How does a small, strongly acidic protein grip a surface that mixes greasy side chains with clusters of arginine? Nonpolar groups favor burial, while charged groups give up their water reluctantly and need suitable partners in return. That is the problem posed by this site on an RTX toxin-activating lysine-acyltransferase, approached here with a 68-residue minibinder.

The target sequence: MTSRQLDKKITFAMLGEATALMAESPLHKDRSISDIGGLILPPLMLGQLRIWRRGGLPVALATWAWLDEATENAVLHQDHLPDPDQWNSGENPVVIDFIAPFGDGFQTARDLKRSIFPDRALRSVRRDGKGHVLRIVQHPGRDHLGRPVKARAYAS

The starting binder: DDDDDDEEELRRLLELDGGPTDEEIEAIIAKAKKLGYDDELLEEMYFALLLAEDGKTTYESFEEFIDN

Structure prediction before any mutation:
């Protein structure tokens, strides 16, 4: 088996795990196959997706994008998702999906922060089942220039 | 006495079925602070509660989290 063939097998396996987790999520279970292509495939192919497992079974999923200012504004304030070619457009990290339907949210969030964003400020959104932004959160840290960024909560 | 009431209230607040509201998050963090959890743990709790979309939380899952 070539390295390229192994990478494809790993990619398909992770797509299956991500889809299974979405199926257990009240907010994601009714999304279309097209939505999987837009929400999961781009971050998966970029390595901007992580699956947490217990006993070899998937229990949580996070995806994130690195956005330029214009794309970030659209994602946070205009009910947009990044276009497939925009998931790595800039320097501003945004958690797009965070799915932990079995009670693993505390451990998963800790590991996400410690492993992927230990010093970086980042933003996250909560969406309803139709994709509308319900809530925007700015988490404290430093931006890509090392400048401090304060916590902010945006009520929806 | 007061600590028992605060602990029981935190236990009740952490039984969430879905993403918490801002008011629920504030109550959880305030109660945990009153119980003496350190600032680093409170920041981690705040981060996790703000990220939660449709996950469940329980006091048991919180206890596992603080033990690790």
């Amino acid at each position: 088996m070539t390295s390229r063939q192994l990478d494809k097998k790993i990619t398909f396996a992770m797509l299956g795990e991500a889809t299974a987790l979405m199926a257990e999520s009240p907010l994601h279970k009714d999304r279309s196959i097209s939505d999987i292509g837009g929400l999961i495939l781009p971050p998966l192919m970029l390595g901007q997706l992580r699956i947490w497992r217990r006993g070899g079974l998937p229990v949580a999923l996070a995806t994130w994008a690195w956005l330029d200012e214009a794309t970030e504004n659209a994602v946070l304030h205009q009910d947009h998702l990044p276009d497939p070619d925009q998931w790595n457009s800039g320097e501003n990290p945004v958690v797009i999906d965070f799915i932990a339907p079995f009670g693993d949210g505390f451990q998963t969030a800790r590991d996400l922060k410690r492993s992927i964003f230990p010093d970086r400020a980042l933003r996250s959104v909560r969406r309803d089942g139709k994709g509308h932004v319900l809530r925007i959160v700015q988490h404290p840290g430093r931006d890509h220039l090392g400048r401090p960024v304060k916590a902010r909560a945006y009520a929806s | 006495d007061d600590d028992d009431d605060d602990e029981e209230e935190l236990r009740r607040l952490l039984e969430l079925d879905g993403g918490p509201t801002d008011e629920e998050i504030e109550a959880i963090i305030a109660k945990a602070k009153k119980l003496g959890y350190d600032d680093e743990l409170l920041e981690e709790m705040y981060f996790a509660l703000l990220l939660a979309e449709d996950g469940k939380t329980t006091y048991e899952s919180f206890e596992e989290f603080i033990d690790n």

All structures and outcomes here come from computational prediction, and none is measured. Each mutant is built on and compared with the template, meaning the best design so far. Substitutions are always in the binder.

When L50F is modeled, the stability of the complex is essentially unaffected. L50, in the binder's third helix, lies against target V137 and H139. Phenylalanine keeps these neighbors, spreads onto target S124, V125 and R126, and hydrogen bonds to R126 through its backbone. The broader contact brings no clear benefit, and leucine stays.

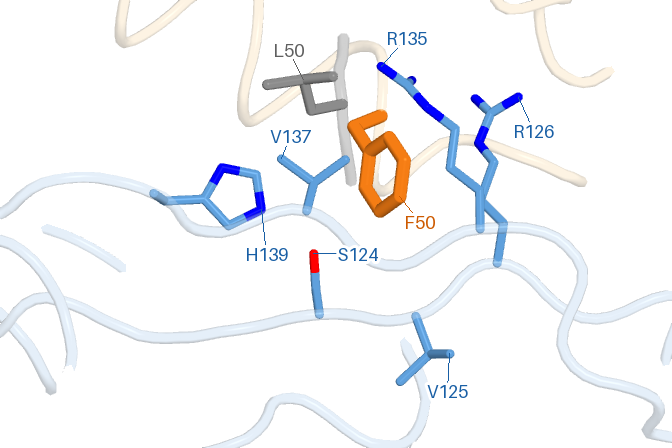
L50F near target S124, R126, V137 and H139, with the old side chain gray, the new one orange and target residues blue. Dashes in these pictures mark polar contacts in a single prediction; a bond that most other predictions lack is treated as absent in the text.

Introducing E53R is predicted to lower binding sharply. The binder's loop residue E53 rests against target R126, though also close to the like-charged target D97. Arginine instead puts a positive charge beside R126, and the binder shifts, losing the hydrogen bond from its D54 to target S25. New salt bridges form elsewhere, but repulsion from R126 plausibly outweighs them.

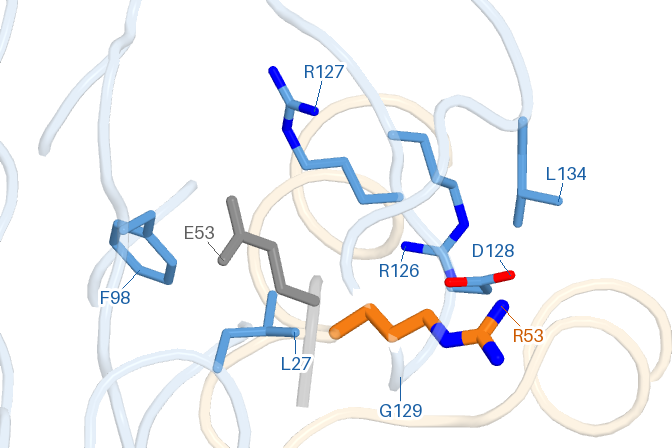
E53R beside target L27, F98, R126 and R127.

Predicted binding with E44Q, Y46F, F47I and A48K worsens greatly. In the template's third helix, E44 forms salt bridges with target R110 and R114, Y46 grazes target A153, F47 meets target A109, K113 and H139, and A48 sits against target F106. The mutant cannot be placed reliably on the target. Lost charge pairing and a lysine crowding an aromatic ring are both reasonable suspects, but neither is isolated.

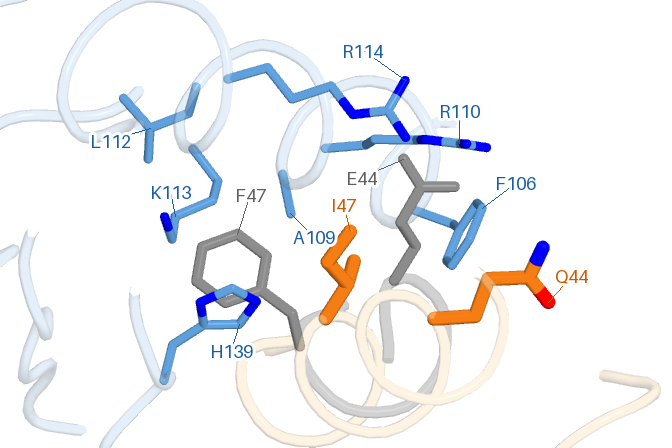
F47I and E44Q with target A109, R110, K113, R114 and H139.

If F47L and T57F are tested together, they should come out ahead of the template. The helical residue 47 gives up target A109 and K113 for P140 and A151, while keeping H139. On the binder's strand, F57 covers target G105 as well as the F106 that threonine already touches. A larger nonpolar face may suit this patch, although the credit belongs to the pair. Both substitutions enter the template.

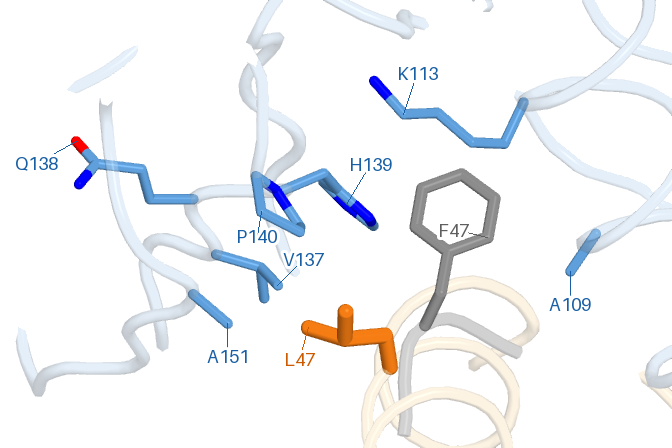
F47L among target A109, K113, H139, P140 and A151.

With E44H and M45I introduced, the computed affinity falls steeply. In the third helix, histidine finds no lasting partner to replace the glutamate's salt bridges with target R110 and R114. Isoleucine only brushes target F106, which methionine leans against. The mutant thus weakens charged and nonpolar contacts at once, and either loss could matter.

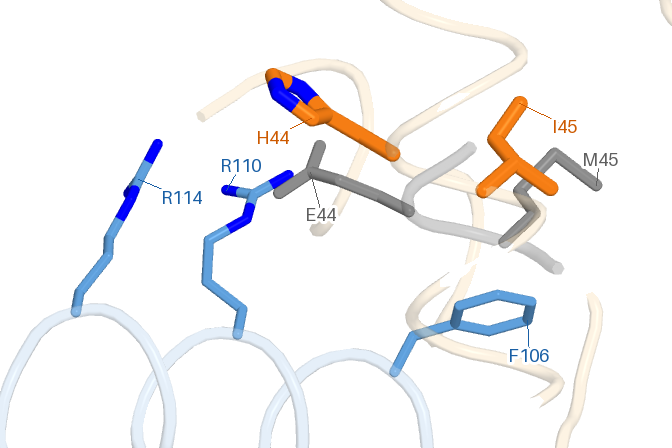
E44H and M45I opposite target F106, R110 and R114.

When L50Y is modeled, the complex is about as stable as before. Tyrosine keeps the backbone hydrogen bond to target R126 and the contact with V137, while its packing moves from R126 to R135. Like the earlier phenylalanine, it suggests that this position has room for a ring but little use for one. The template keeps L50.

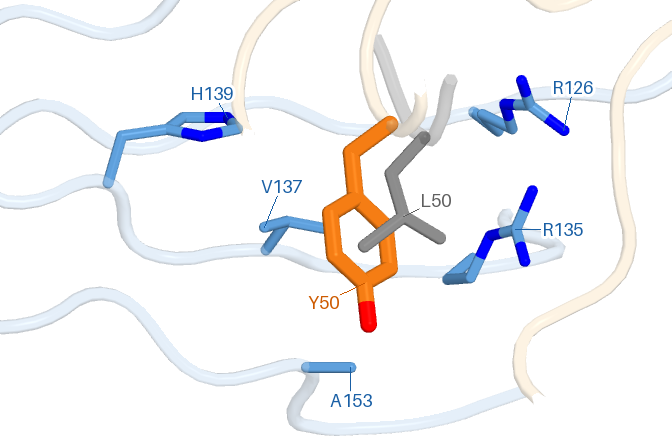
L50Y alongside target R126, R135 and V137.

Introducing L14W is expected to weaken binding severely. The binder's loop residue L14 touches target F106, and so does tryptophan. Elsewhere, binder L47 slides from target P140 and A151 toward A109 and K113. The bulky ring may be hard to accommodate, but the contacts do not explain a loss this large.

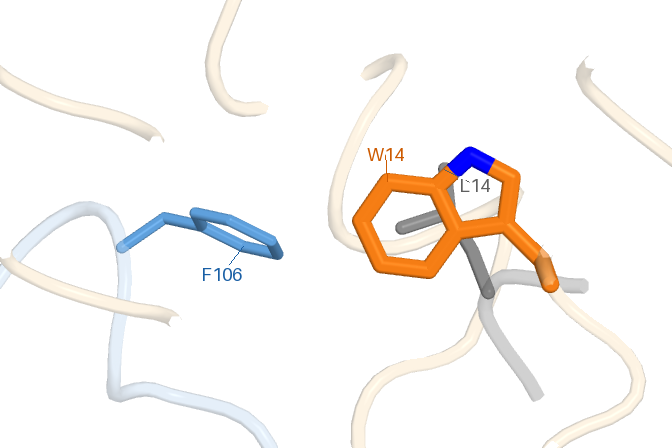
L14W next to target F106.

Modeled binding with F57I and F65W worsens by a wide margin. Isoleucine on the strand retains target F106 but lets go of G105. In the fourth helix, tryptophan still lies against target F106 and R110 and adds Q107, trading a backbone hydrogen bond with R110 for a bond to the backbone of F106. Reshaping both aromatic residues may spoil the fit around F106, though their separate effects are unknown.

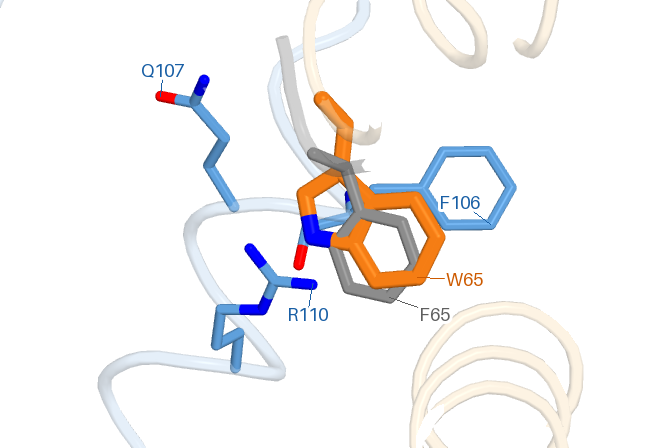
F65W with target F106, Q107 and R110.

If L51V is tested, it should finish behind the template. L51, at the end of the third helix, reaches into a largely nonpolar pocket formed by target V95, F98, A109 and H139. The shorter valine keeps only F98 from that set and picks up target V137. It probably leaves the pocket underfilled, with no polar group to offer in compensation.

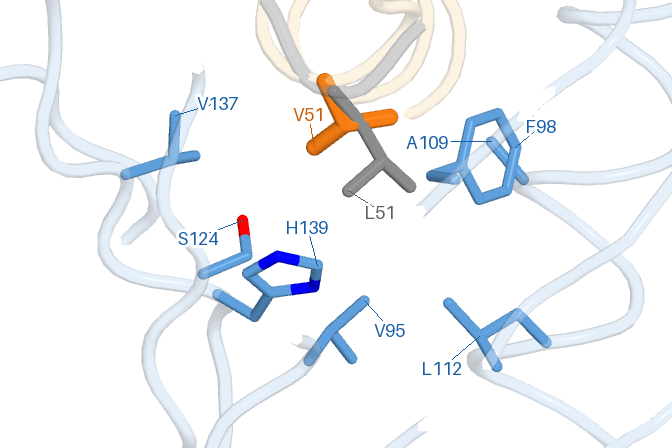
L51V amid target V95, F98, A109, V137 and H139.

With L51E in place, predicted affinity drops drastically. Glutamate touches target F98 and hydrogen bonds to S124, but loses leucine's contacts with V95, A109 and H139. Neighboring binder residues also lose interactions with target R126 and R127. The new hydrogen bond is unlikely to repay the cost of bringing a charge into such greasy surroundings.

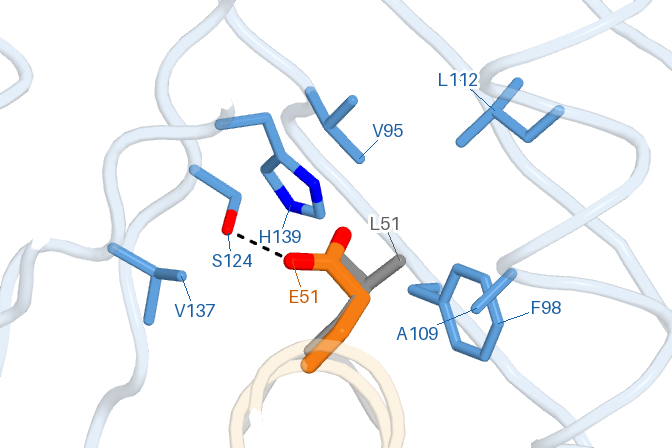
L51E near target V95, F98, S124 and H139.

When L51S and K56R are modeled together, the complex is destabilized. Serine retains only target F98 from leucine's pocket. On the binder's strand, arginine preserves lysine's backbone pairing with target A100 and G103 and its contact with P101, but no longer nestles against F102 and G103. A poorly filled pocket would agree with the valine result, though K56R may contribute.

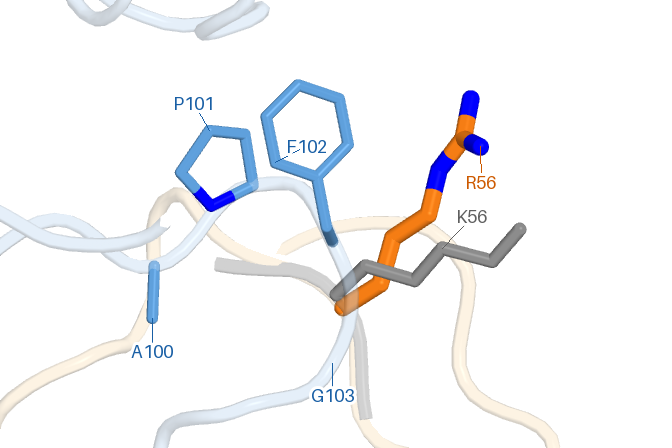
K56R along target A100, P101, F102 and G103.

Introducing D54I is predicted to reduce binding. The strand residue D54 hydrogen bonds with target S25, H28 and the backbone of L27. Isoleucine replaces this network with nonpolar contacts to target L27 and I99. Its side chain cannot hydrogen bond, and the added hydrophobic contact seems a poor exchange.

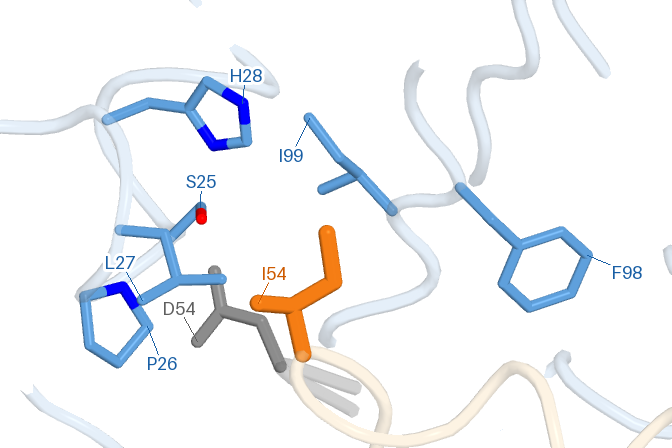
D54I beside target S25, L27, H28 and I99.

Computed binding with A52S and D54I worsens dramatically. I54 lies along target S25, P26 and L27, again without the aspartate's hydrogen bonds. In the preceding binder loop, A52 rests on target F98, whereas serine only skims F98 and G105. The loss exceeds that of D54I alone, suggesting that serine carries its own cost in this setting.

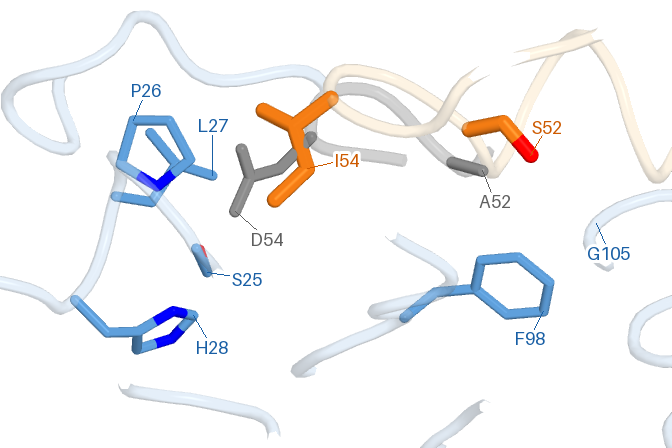
D54I and A52S with target S25, P26, L27, F98 and G105.

If E43L, E44P, L47K and E53I are tested together, they should fall far behind the template. There, binder E43 touches target A151, E44 pairs with target R110 and R114, L47 meets target H139, P140 and A151, and E53 hydrogen bonds to the backbone of target R127. No trustworthy arrangement emerges for the mutant. Proline may disrupt the third helix, and removing these acids while adding a lysine should reduce attraction to a basic surface.

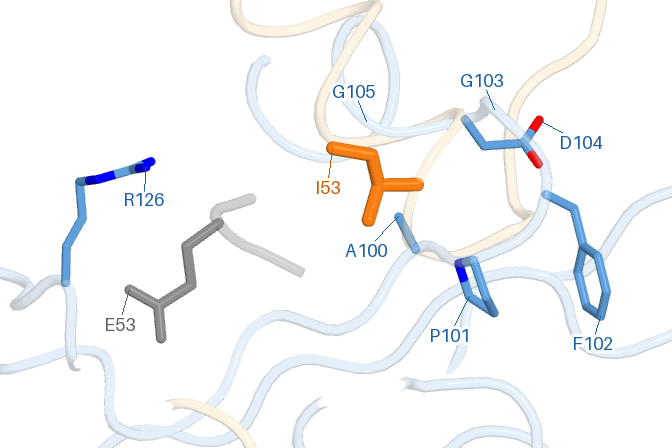
E53I, with the mutant laid onto the template's pose, shown with target A100 through G105 and R126.

With L49I, K56S, F57T and F62G introduced, the expected affinity plunges. Binder L49, F57 and F62 all gather around target F106, while K56 runs along the target loop from A100 to G103. The mutant's position is too uncertain to assign new contacts. Stripping away nonpolar bulk and putting a flexible glycine in the fourth helix could damage both the interface and the fold.

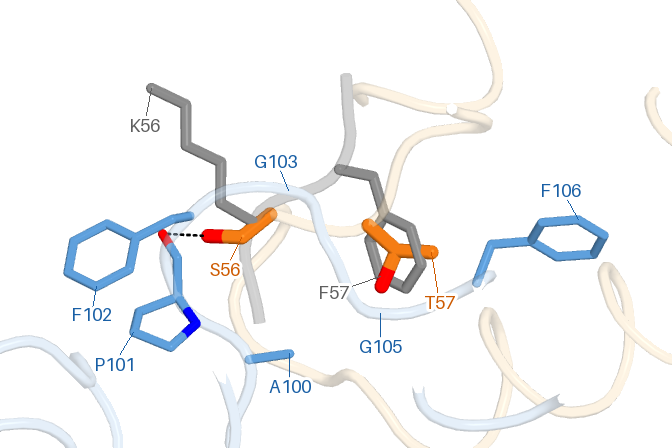
K56S and F57T near target A100, F102, G103 and F106.

When L49F is modeled, the complex is neither clearly stabilized nor destabilized. Like leucine at this third-helix position, phenylalanine contacts target F106 and makes a backbone hydrogen bond to target R126. Some neighboring contacts slip, but the ring appears to do much the same job. L49 remains in the template.

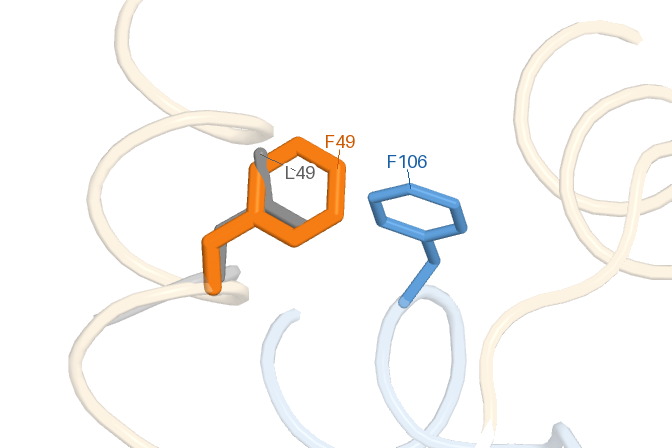
L49F beside target F106.

Introducing E53Q is predicted to raise binding. Glutamine keeps the glutamate's contacts with target L27 and R126 and its hydrogen bond to the backbone of R127, and now also lies against R127. With acidic D97 and basic R126 both in this part of the target, a neutral amide may fit better than either charge, which would also account for the arginine result. E53Q joins the template.

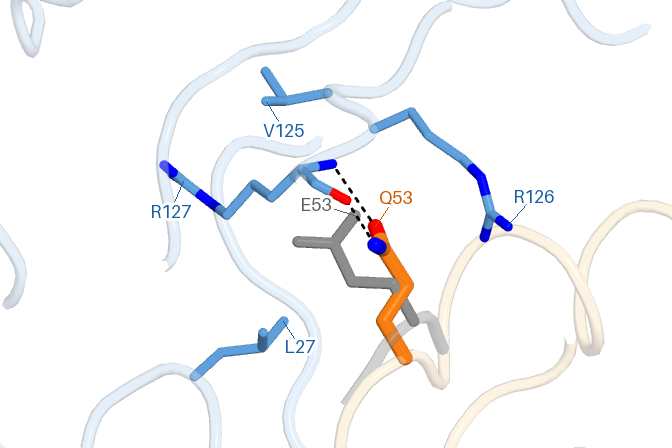
E53Q with target L27, V125, R126 and R127.

Predicted binding with G19R, L51T, A52S and F62L improves. Where glycine has no steady partner, the binder's loop residue R19 reaches target R127 and D128 and hydrogen bonds to the R127 backbone, despite the nearby positive charge of R126. T51 loses target V95 but keeps F98 and hydrogen bonds to S124 and H139. S52 has only a glancing hold on target F98, and L62 preserves the contact with target F106.

Threonine is about the size of valine, so its hydrogen bonds may offset the lost bulk without glutamate's charge. Serine forms no such bonds in its mutant. Still, none of these substitutions is tested alone, and some could be costs that the others cover. All four are carried forward.

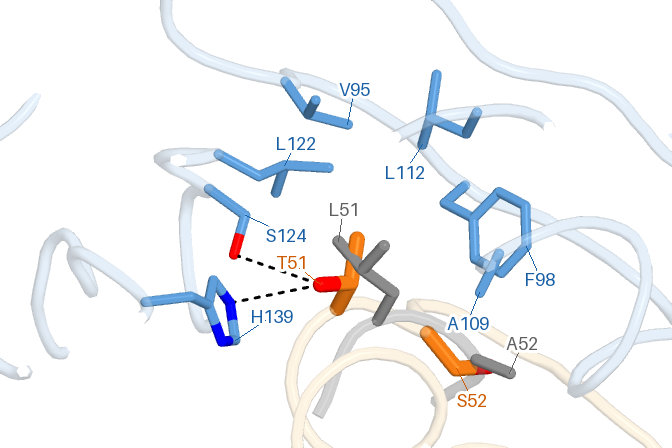
L51T and A52S among target V95, F98, S124 and H139.

This mutant is the best design overall, combining G19R, F47L, L51T, A52S, E53Q, T57F and F62L. Its interface is modeled with confidence, and it is predicted to bind far better than the starting binder.

Its sequence: DDDDDDEEELRRLLELDGRPTDEEIEAIIAKAKKLGYDDELLEEMYLALLTSQDGKFTYESLEEFIDN

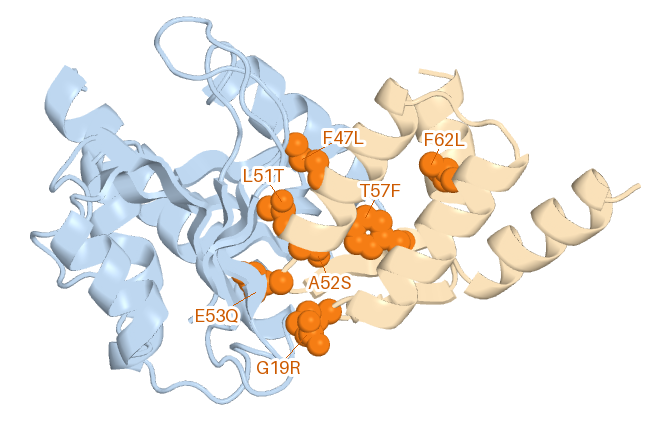
The whole final complex, with the target pale blue, the binder pale orange and side chains that differ from the start as orange spheres.

The predictions favor a binder that surrounds target F106 with nonpolar side chains, here M45, A48, L49, F57, L62 and F65. More bulk is no guarantee of a gain: rings at binder positions 49 and 50 change little, and mutants with tryptophan at 14 or 65 fare badly, the latter alongside F57I. Around this core, the favored design pairs acids with arginines, binder E44 with target R110 and R114, and binder D22 with target R126 and R135. Its L47 lies against target H139, and the backbones of its residues 53, 54 and 56 pair with target F98 and A100.

In the middle of the interface, the predictions prefer a neutral amide at binder position 53 and aspartate over isoleucine at 54. Position 51 takes either a pocket-filling leucine or, with its accompanying substitutions, a threonine that hydrogen bonds to target S124 and H139. The changes to avoid are glutamate at 51, shrinking that side chain without new hydrogen bonds, arginine at 53, and combinations that remove the E44 salt bridges or strip the nonpolar cover from target F106.